# Mutating a minibinder against a Bacteroidota toxin

The target is a toxin from Bacteroidota, or possibly one domain of it. The binding site is a largely helical face with an adjoining strand, where hydrophobic side chains lie among charged ones.

Target sequence: MAKYRLSNTAKEDLIRIHHYGVQKFGLQQADEYFETFFEYFEVIARRPYSFEAVDFIKKGYRRFVCGSDSIYYKVNEQTVDIMAIVGQQDLKNKL

Starting binder, 64 residues: MSEDTFELTPEELEEMKKNPKNAEDALAKKLARTARKMSKSAGTFRRLFKQYMEALRKLKKLFQ

Structure prediction before any mutation:
Amino acid sequence: MAKYRLSNTAKEDLIRIHHYGVQKFGLQQADEYFETFFEYFEVIARRPYSFEAVDFIKKGYRRFVCGSDSIYYKVNEQTVDIMAIVGQQDLKNKL
Amino acid sequence: MSEDTFELTPEELEEMKKNPKNAEDALAKKLARTARKMSKSAGTFRRLFKQYMEALRKLKKLFQ
């Protein structure tokens, strides 16, 4: 079974996204969206090379697009590191 | 106290009751501080976040 880890930046991004979602959509929708990210992390971990390499943004990074958010990750020998989760408007500030 | 748990002290809870406008933001900031101290383990963070979600639900009930 492929494994993944969360960077501190990715943890903070998840907290920010959930906090915003509670305000805009309510607690239940925000909780569901949070859990959906973990489904995406499992997909990434199972097929780590199936999604776009974005070395032009940052060397060694790949990107999984999910709605208006993008999951940036690196592939290590036996794991995937989830490095950031950004909305389209925040890309230059996060990377 | 373990770095892998999310708990409000009685003092923190009373402060949040006094300032409900800021309480949810303060709770999210507390989660961020706690998560920064833990390992990169996704499972540990997910469990911590669920504790935070429960605390948030309780807090919102108090302010309704």

All structures and binding effects described here are inferred by computation, not observed in experiments. Every mutation is in the binder and is applied to the best design so far.

## A42E

Ala42, in the binder's third helix, rests against the target's Tyr4 and Leu6. How does glutamate fare there?

A large loss is predicted, so alanine stays. Glu42 reaches the target's Arg5 and hydrogen-bonds to the Leu6 backbone, but the binder loses backbone hydrogen bonds from Lys40 to Leu6 and from Ala35 to Lys11. The larger side chain probably disturbs a close fit against the strand.

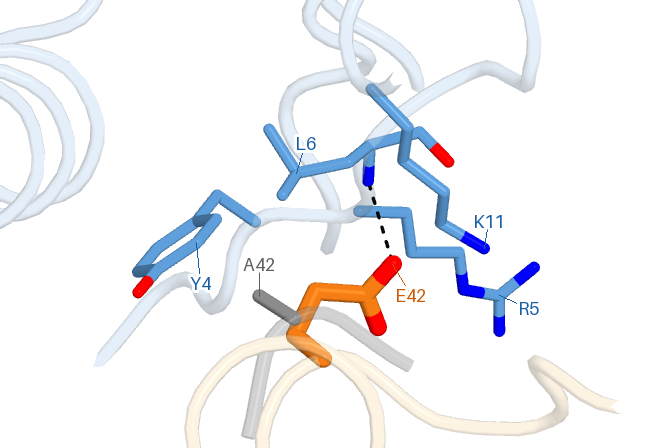
A42E beside the target's Tyr4, Arg5, Leu6 and Lys11, with the old side chain gray, the new one orange and target residues blue. In every panel, a dashed line is a polar contact in that particular model; a bond that most other predictions lack is treated as absent in the text.

## E24L + K40Q + M53R

Glu24, in the second helix, grazes the target's His19, while Lys40, in the following loop, lies against Arg5 and Leu6. Met53, in the third helix, contacts the target's Asp31 and Phe34. What does replacing all three do?

The set is predicted to be neutral and is not kept. Leu24 remains peripheral, and Gln40 preserves the backbone hydrogen bond without putting a positive charge beside the target's Arg5. Arg53 gives up Phe34 and takes over Lys50's salt bridge to the target's Glu35, so gains and losses may cancel.

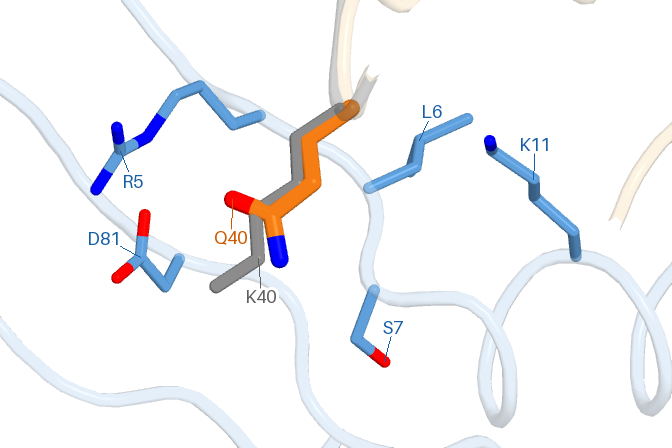
K40Q with the target's Arg5, Leu6 and Lys11.

## T9S + A28Y + M53R

Thr9 has no lasting target contact, and Ala28, in the second helix, brushes the target's Ile15 and His19. What if both change along with Met53, the neighbor of Asp31 and Phe34?

This is expected to hurt, and it is dropped. Tyr28 packs against Ile15 and His19, while Arg53 pairs with the target's Asp31 and Glu35. Losing position 53's contact with Phe34 and Lys50's salt bridge cannot readily explain the result, since both also vanished in the previous trial.

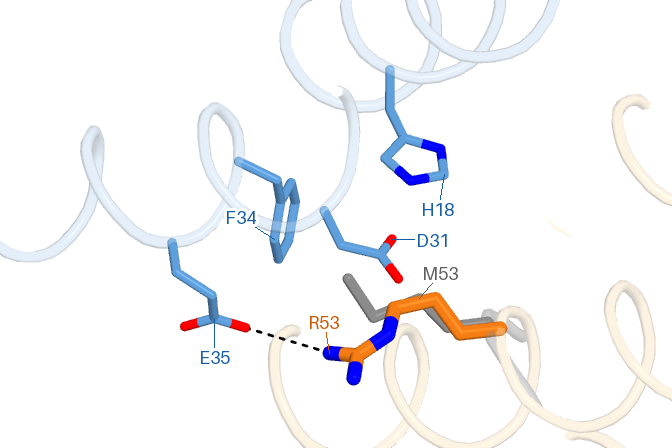
M53R among the target's His18, Asp31, Phe34 and Glu35.

## D25N + Y52F + M53R

The binder's Asp25 skims the target's His19, and Tyr52 skims His18 and His19. How do two conservative mutations combine with arginine in place of Met53?

They are predicted to be very damaging and are discarded. Asn25 packs against His19, Phe52 retains only a faint touch on His18, and Arg53 again takes the target's Glu35 from Lys50. These modest shifts do not explain so large a loss.

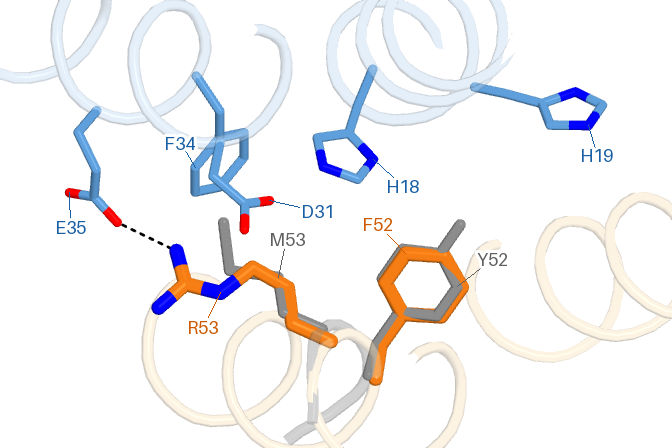
M53R and Y52F near the target's His18, His19, Asp31, Phe34 and Glu35.

## M38I + A42E + Y52M

Loop residue Met38 lightly touches the target's Lys11, Ala42 meets Tyr4 and Leu6, and Tyr52 borders His18 and His19. What follows from mutating them together?

The prediction is a large loss, and the starting design stands. The binder can no longer be placed reliably. A42E is the leading suspect, having been predicted to be harmful alone.

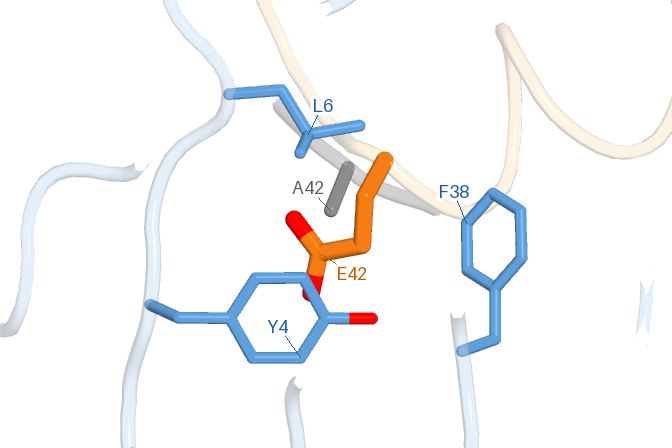
A42E with the target's Tyr4, Leu6 and Phe38.

## L31M

Leu31, in the second helix, leans on the target's Ile15. Does a different hydrophobic shape matter?

Methionine is predicted to be beneficial, and this becomes the best design so far. Met31 keeps Ile15, while the binder's Met53 gains the target's His18 and Leu56 gains Val22. The flexible, unbranched chain may let the helices settle more snugly.

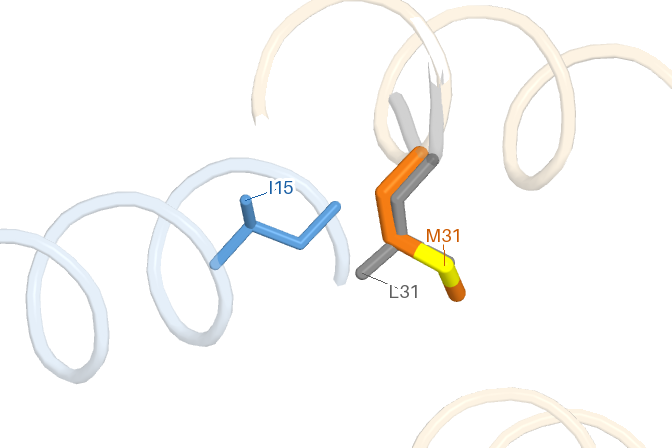
L31M against the target's Ile15.

## A42Y + F45E + F49A

Along the third helix, Ala42 touches the target's Tyr4 and Leu6; Phe45 touches Leu6, Lys11, Leu14, Ile15 and Phe34; and Phe49 touches Ile15, His18 and Phe34. What happens when this row is rewritten?

The mutations are predicted to be strongly deleterious and are rejected. No dependable complex emerges. Plausibly, tyrosine crowds the strand, glutamate buries a charge and alanine leaves a cavity, though their effects cannot be separated.

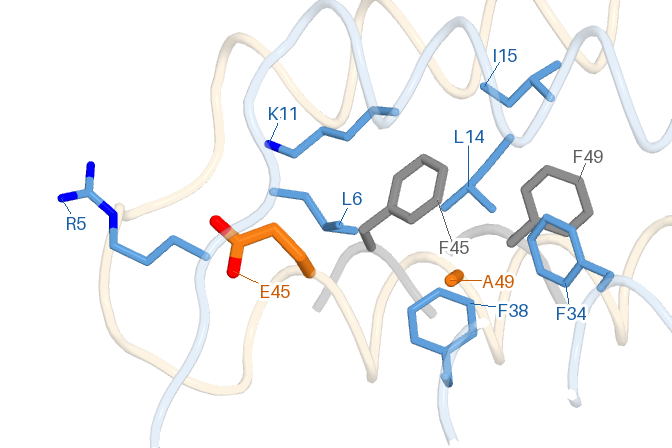
F45E and F49A facing the target's Leu6, Lys11, Leu14, Ile15, Phe34 and Phe38.

## R36F + S39R + F49Y

Arg36 forms a salt bridge with the target's Glu12, Ser39's backbone hydrogen-bonds to Lys11, and Phe49 sits among Ile15, His18 and Phe34. How does this trio respond?

A large predicted loss rules it out. Tyr49 adds a hydrogen bond to the target's His18, but Phe36 trades the salt bridge for contact with Asn8, and Arg39 finds no steady partner. The binder's Ala28, Met31 and Ala35 also lose contacts, suggesting that the second helix loosens.

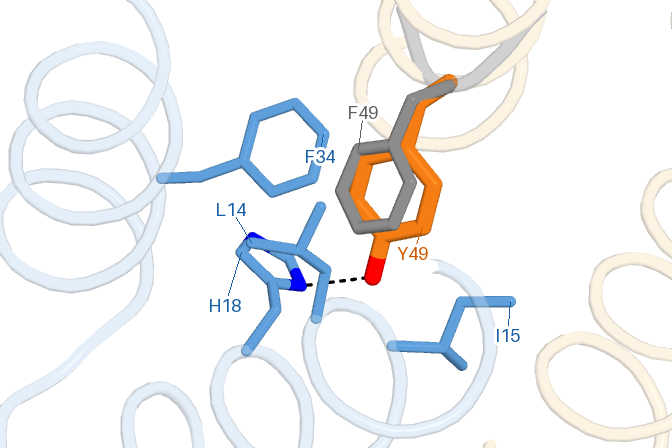
F49Y with the target's Leu14, Ile15, His18 and Phe34.

## M53I

Met53 now spans the target's His18, Asp31 and Phe34. What does a shorter, branched side chain do?

Isoleucine is predicted to be tolerated, without gain, so methionine remains. Ile53 touches only Asp31, which suggests that the other contacts here contribute little.

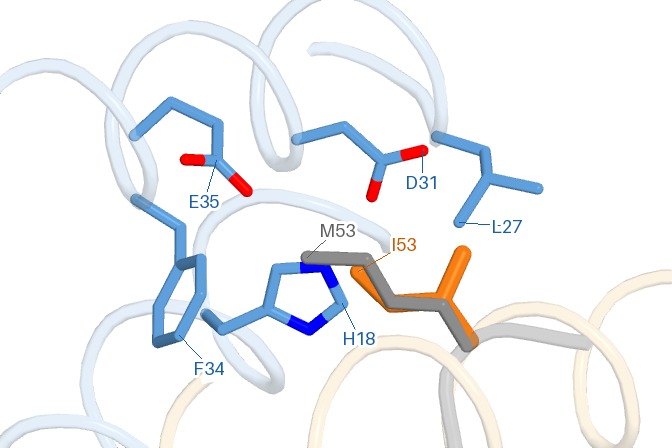
M53I near the target's His18, Asp31 and Phe34.

## R57K

Arg57, late in the third helix, lies against the target's Leu27 and forms a salt bridge with Asp31. Is lysine equivalent?

The swap is predicted to be harmless but no better, and is not adopted. Lys57 keeps Leu27 and loses the salt bridge, and the distant Lys40 leaves the target's strand. Water may compete with an ion pair at this edge, limiting its worth.

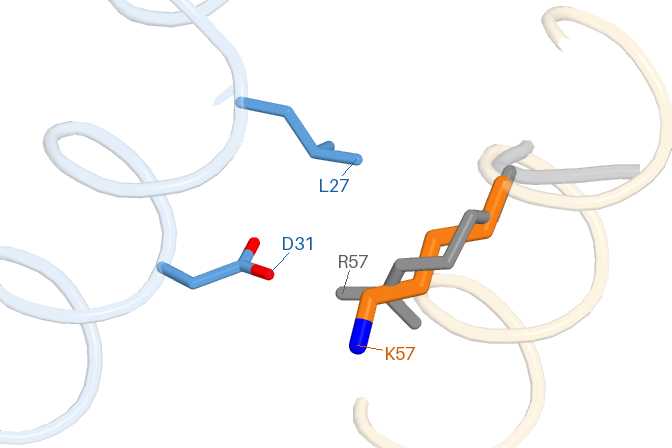
R57K beside the target's Leu27 and Asp31.

## D25F + A28H + F49M

In the best design so far, Asp25 hydrogen-bonds to the target's His19, Ala28 rests on that histidine, and Phe49 contacts Ile15, His18 and Phe34. What comes of mutating all three?

The result is a predicted loss, so none is retained. Met49 keeps the ring's partners and His28 adds Ile15, but Phe25 has no stable contact. The missing hydrogen bond or the bulk at position 28 could contribute.

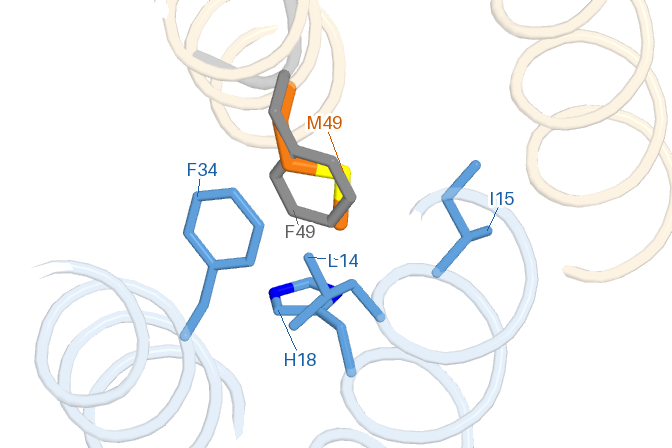
F49M with the target's Leu14, Ile15, His18 and Phe34.

## F45L

Phe45 nestles among the target's Leu6, Lys11, Leu14, Ile15 and Phe34. How does leucine compare?

It is expected to hurt badly, and phenylalanine stays. Leu45 reaches only Lys11, and the binder's Met53 loses Phe34. This single mutation suggests that being hydrophobic is not enough: the pocket needs the reach and breadth of a ring.

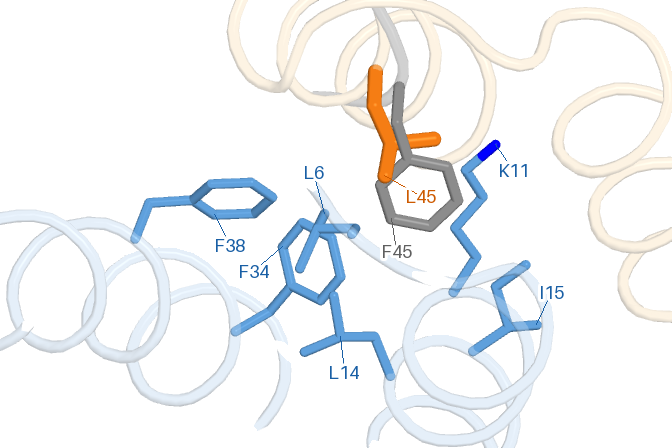
F45L among the target's Leu6, Lys11, Leu14, Ile15, Phe34 and Phe38.

## A42M + F49Y + L56N

Ala42 adjoins the target's Tyr4 and Leu6, Phe49 covers Ile15, His18 and Phe34, and Leu56 meets Val22 and Leu27. What is the effect of these changes along the third helix?

They are predicted to be severely harmful and are set aside. The binder's position becomes uncertain. Crowding at 42 would fit the earlier trials, and polar Asn56 may suit its hydrophobic neighbors poorly.

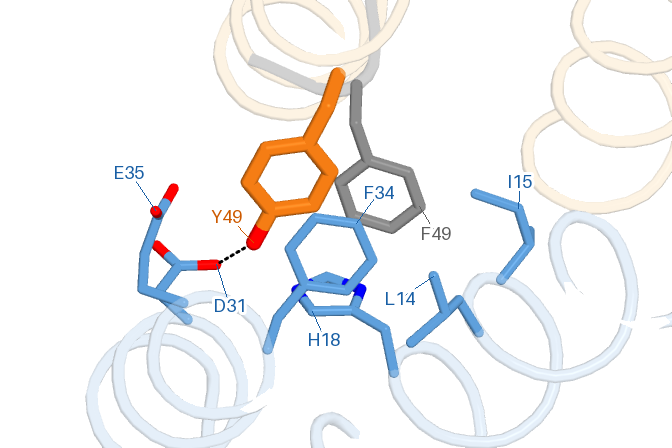
F49Y near the target's Leu14, Ile15, His18 and Phe34.

## E24K + D25T + M38N

Glu24 grazes the target's His19, Asp25 hydrogen-bonds to it, and Met38 brushes Lys11. What do mutations at these margins bring?

Together they are predicted to be advantageous, and all are carried forward. Lys24 packs against the target's Val22, Thr25 only skims His19, and Asn38 makes no lasting contact. The binder's Ser39 gains a hydrogen bond to Lys11 as Ala35 loses one, Phe45 reaches Phe38, and Lys40 leaves Arg5. A slight reseating may be responsible, but no single mutation can be credited.

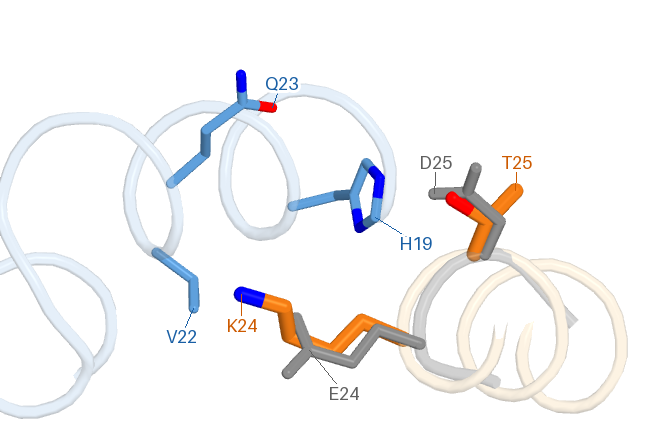
E24K and D25T beside the target's His19, Val22 and Gln23.

## A42W + F45V + M53P

Ala42 faces the target's Tyr4 and Leu6, Phe45 fills the pocket between Leu6 and Phe34, and Met53 touches Asp31 and Phe34. How does the third helix take these replacements?

A large loss is predicted, and they go no further. No trustworthy arrangement is found. Tryptophan probably crowds the strand, valine underfills the pocket, and proline may kink the helix.

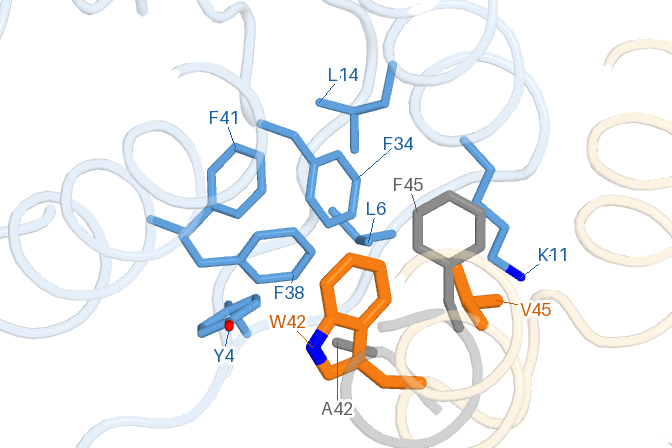
F45V and A42W, with the variant laid onto the earlier design's pose, near the target's Tyr4, Leu6, Leu14, Phe34 and Phe38.

## K24E + F49M + K50M

Lys24 rests on the target's Val22, Phe49 contacts Ile15, His18 and Phe34, and Lys50 now only grazes Glu35. What if position 24 reverts and the others become methionine?

The combination is predicted to be neutral, leaving the best design so far unchanged. Glu24 and Met50 touch the target lightly, while Met49 preserves the ring's contacts. Position 49 apparently can accept a long nonaromatic hydrophobic chain, so F49M alone is unlikely to explain the earlier loss with D25F + A28H.

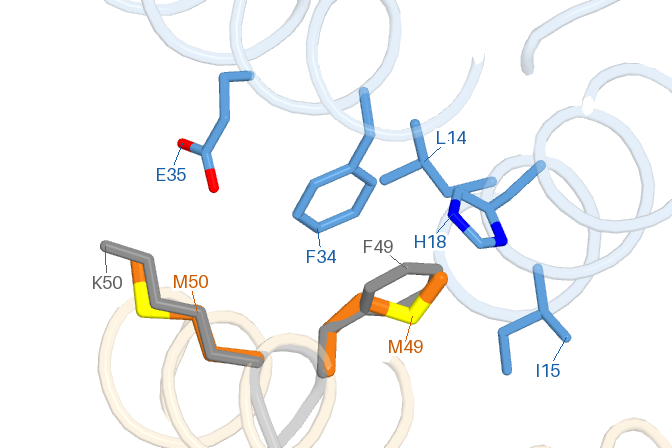
F49M and K50M with the target's Ile15, His18, Phe34 and Glu35.

## F45W + F49S + K50N

Phe45 and Phe49 share the target's Ile15 and Phe34, with Lys50 at the fringe of Glu35. What happens if one ring grows while the other two side chains shrink?

This is predicted to be highly damaging and is not kept. The complex cannot be modelled with confidence. Tryptophan may overfill the pocket, while serine probably leaves hydrophobic surface uncovered.

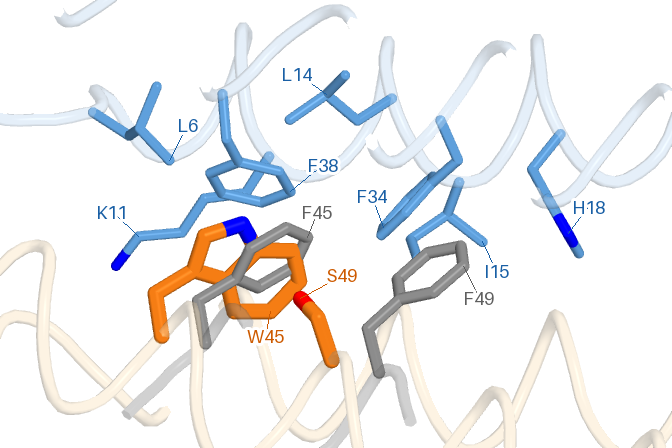
F45W and F49S facing the target's Leu6, Leu14, Ile15, His18, Phe34 and Phe38.

## A23Y + T25D + M31I + T34E

In the second helix, Ala23 and Thr34 lack steady target contacts, Thr25 skims the target's His19, and Met31 lies on Ile15. How does this set fare?

The mutations are expected to hurt greatly and are abandoned. With no reliable binding geometry, the cause is unclear. Isoleucine's branching near the backbone might fit position 31 poorly, or the helix itself might be disturbed.

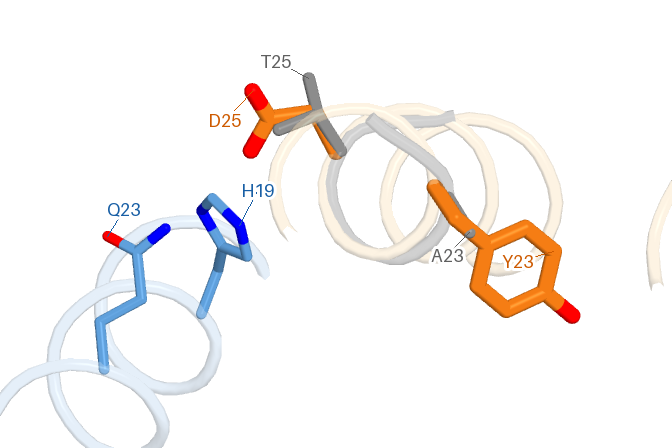
T25D and A23Y near the target's His19 and Gln23.

## A35I + K40F + F45Y + K50R

Ala35 brushes the target's Lys11 and Ile15, Lys40 now has no stable partner, Phe45 occupies the hydrophobic pocket, and Lys50 grazes Glu35. What do four larger side chains do?

They are predicted to be helpful, and all are kept. Tyr45 loses the target's Ile15 but holds the rest of the pocket and hydrogen-bonds to the Lys11 backbone. Ile35 packs against Lys11, and Phe40's backbone hydrogen-bonds to it as Ser39 lets go. Arg50 forms a salt bridge with the target's Glu35. Closer packing and well-placed polar bonds probably share the gain.

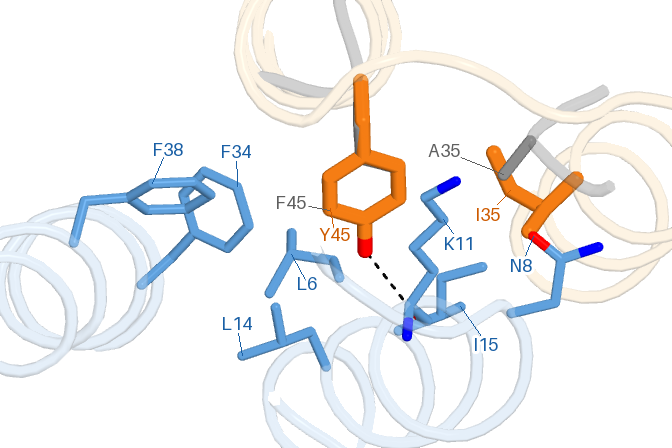
F45Y and A35I with the target's Leu6, Lys11, Leu14, Phe34 and Phe38.

## The resulting binder

The best design overall carries E24K + D25T + L31M + A35I + M38N + K40F + F45Y + K50R. It shows a large predicted gain over the start, and its interface is modelled with confidence.

Final sequence: MSEDTFELTPEELEEMKKNPKNAKTALAKKMARTIRKNSFSAGTYRRLFRQYMEALRKLKKLFQ

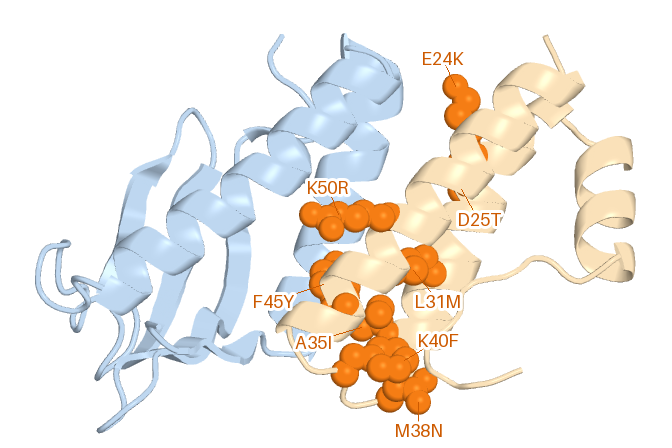
The final complex, with the target pale blue, the binder pale orange and side chains that differ from the start shown as orange spheres.

## What this target wants

The predictions favor a hydrophobic core presented by the binder's third helix. Position 45 suits phenylalanine or tyrosine, set among the target's Leu6, Lys11, Leu14, Phe34 and Phe38. Position 49 suits phenylalanine, or apparently methionine, over Ile15, His18 and Phe34. Position 42 is best left as alanine against Tyr4 and Leu6.

Around this core, the predictions favor methionine at 31 on the target's Ile15, and the best design adds packing and hydrogen bonds around Lys11. Its arginines at 36, 46, 50 and 57 pair with the target's Glu12, Glu35 and Asp31, although the bridge from 57 appears dispensable. Position 53 is fairly permissive.

The predictions argue against enlarging position 42 or shrinking the ring at 45. More tentatively, because these came with other mutations, they disfavor tryptophan or a charge at 45, small residues or tyrosine at 49, bulk at 28, and proline within the third helix.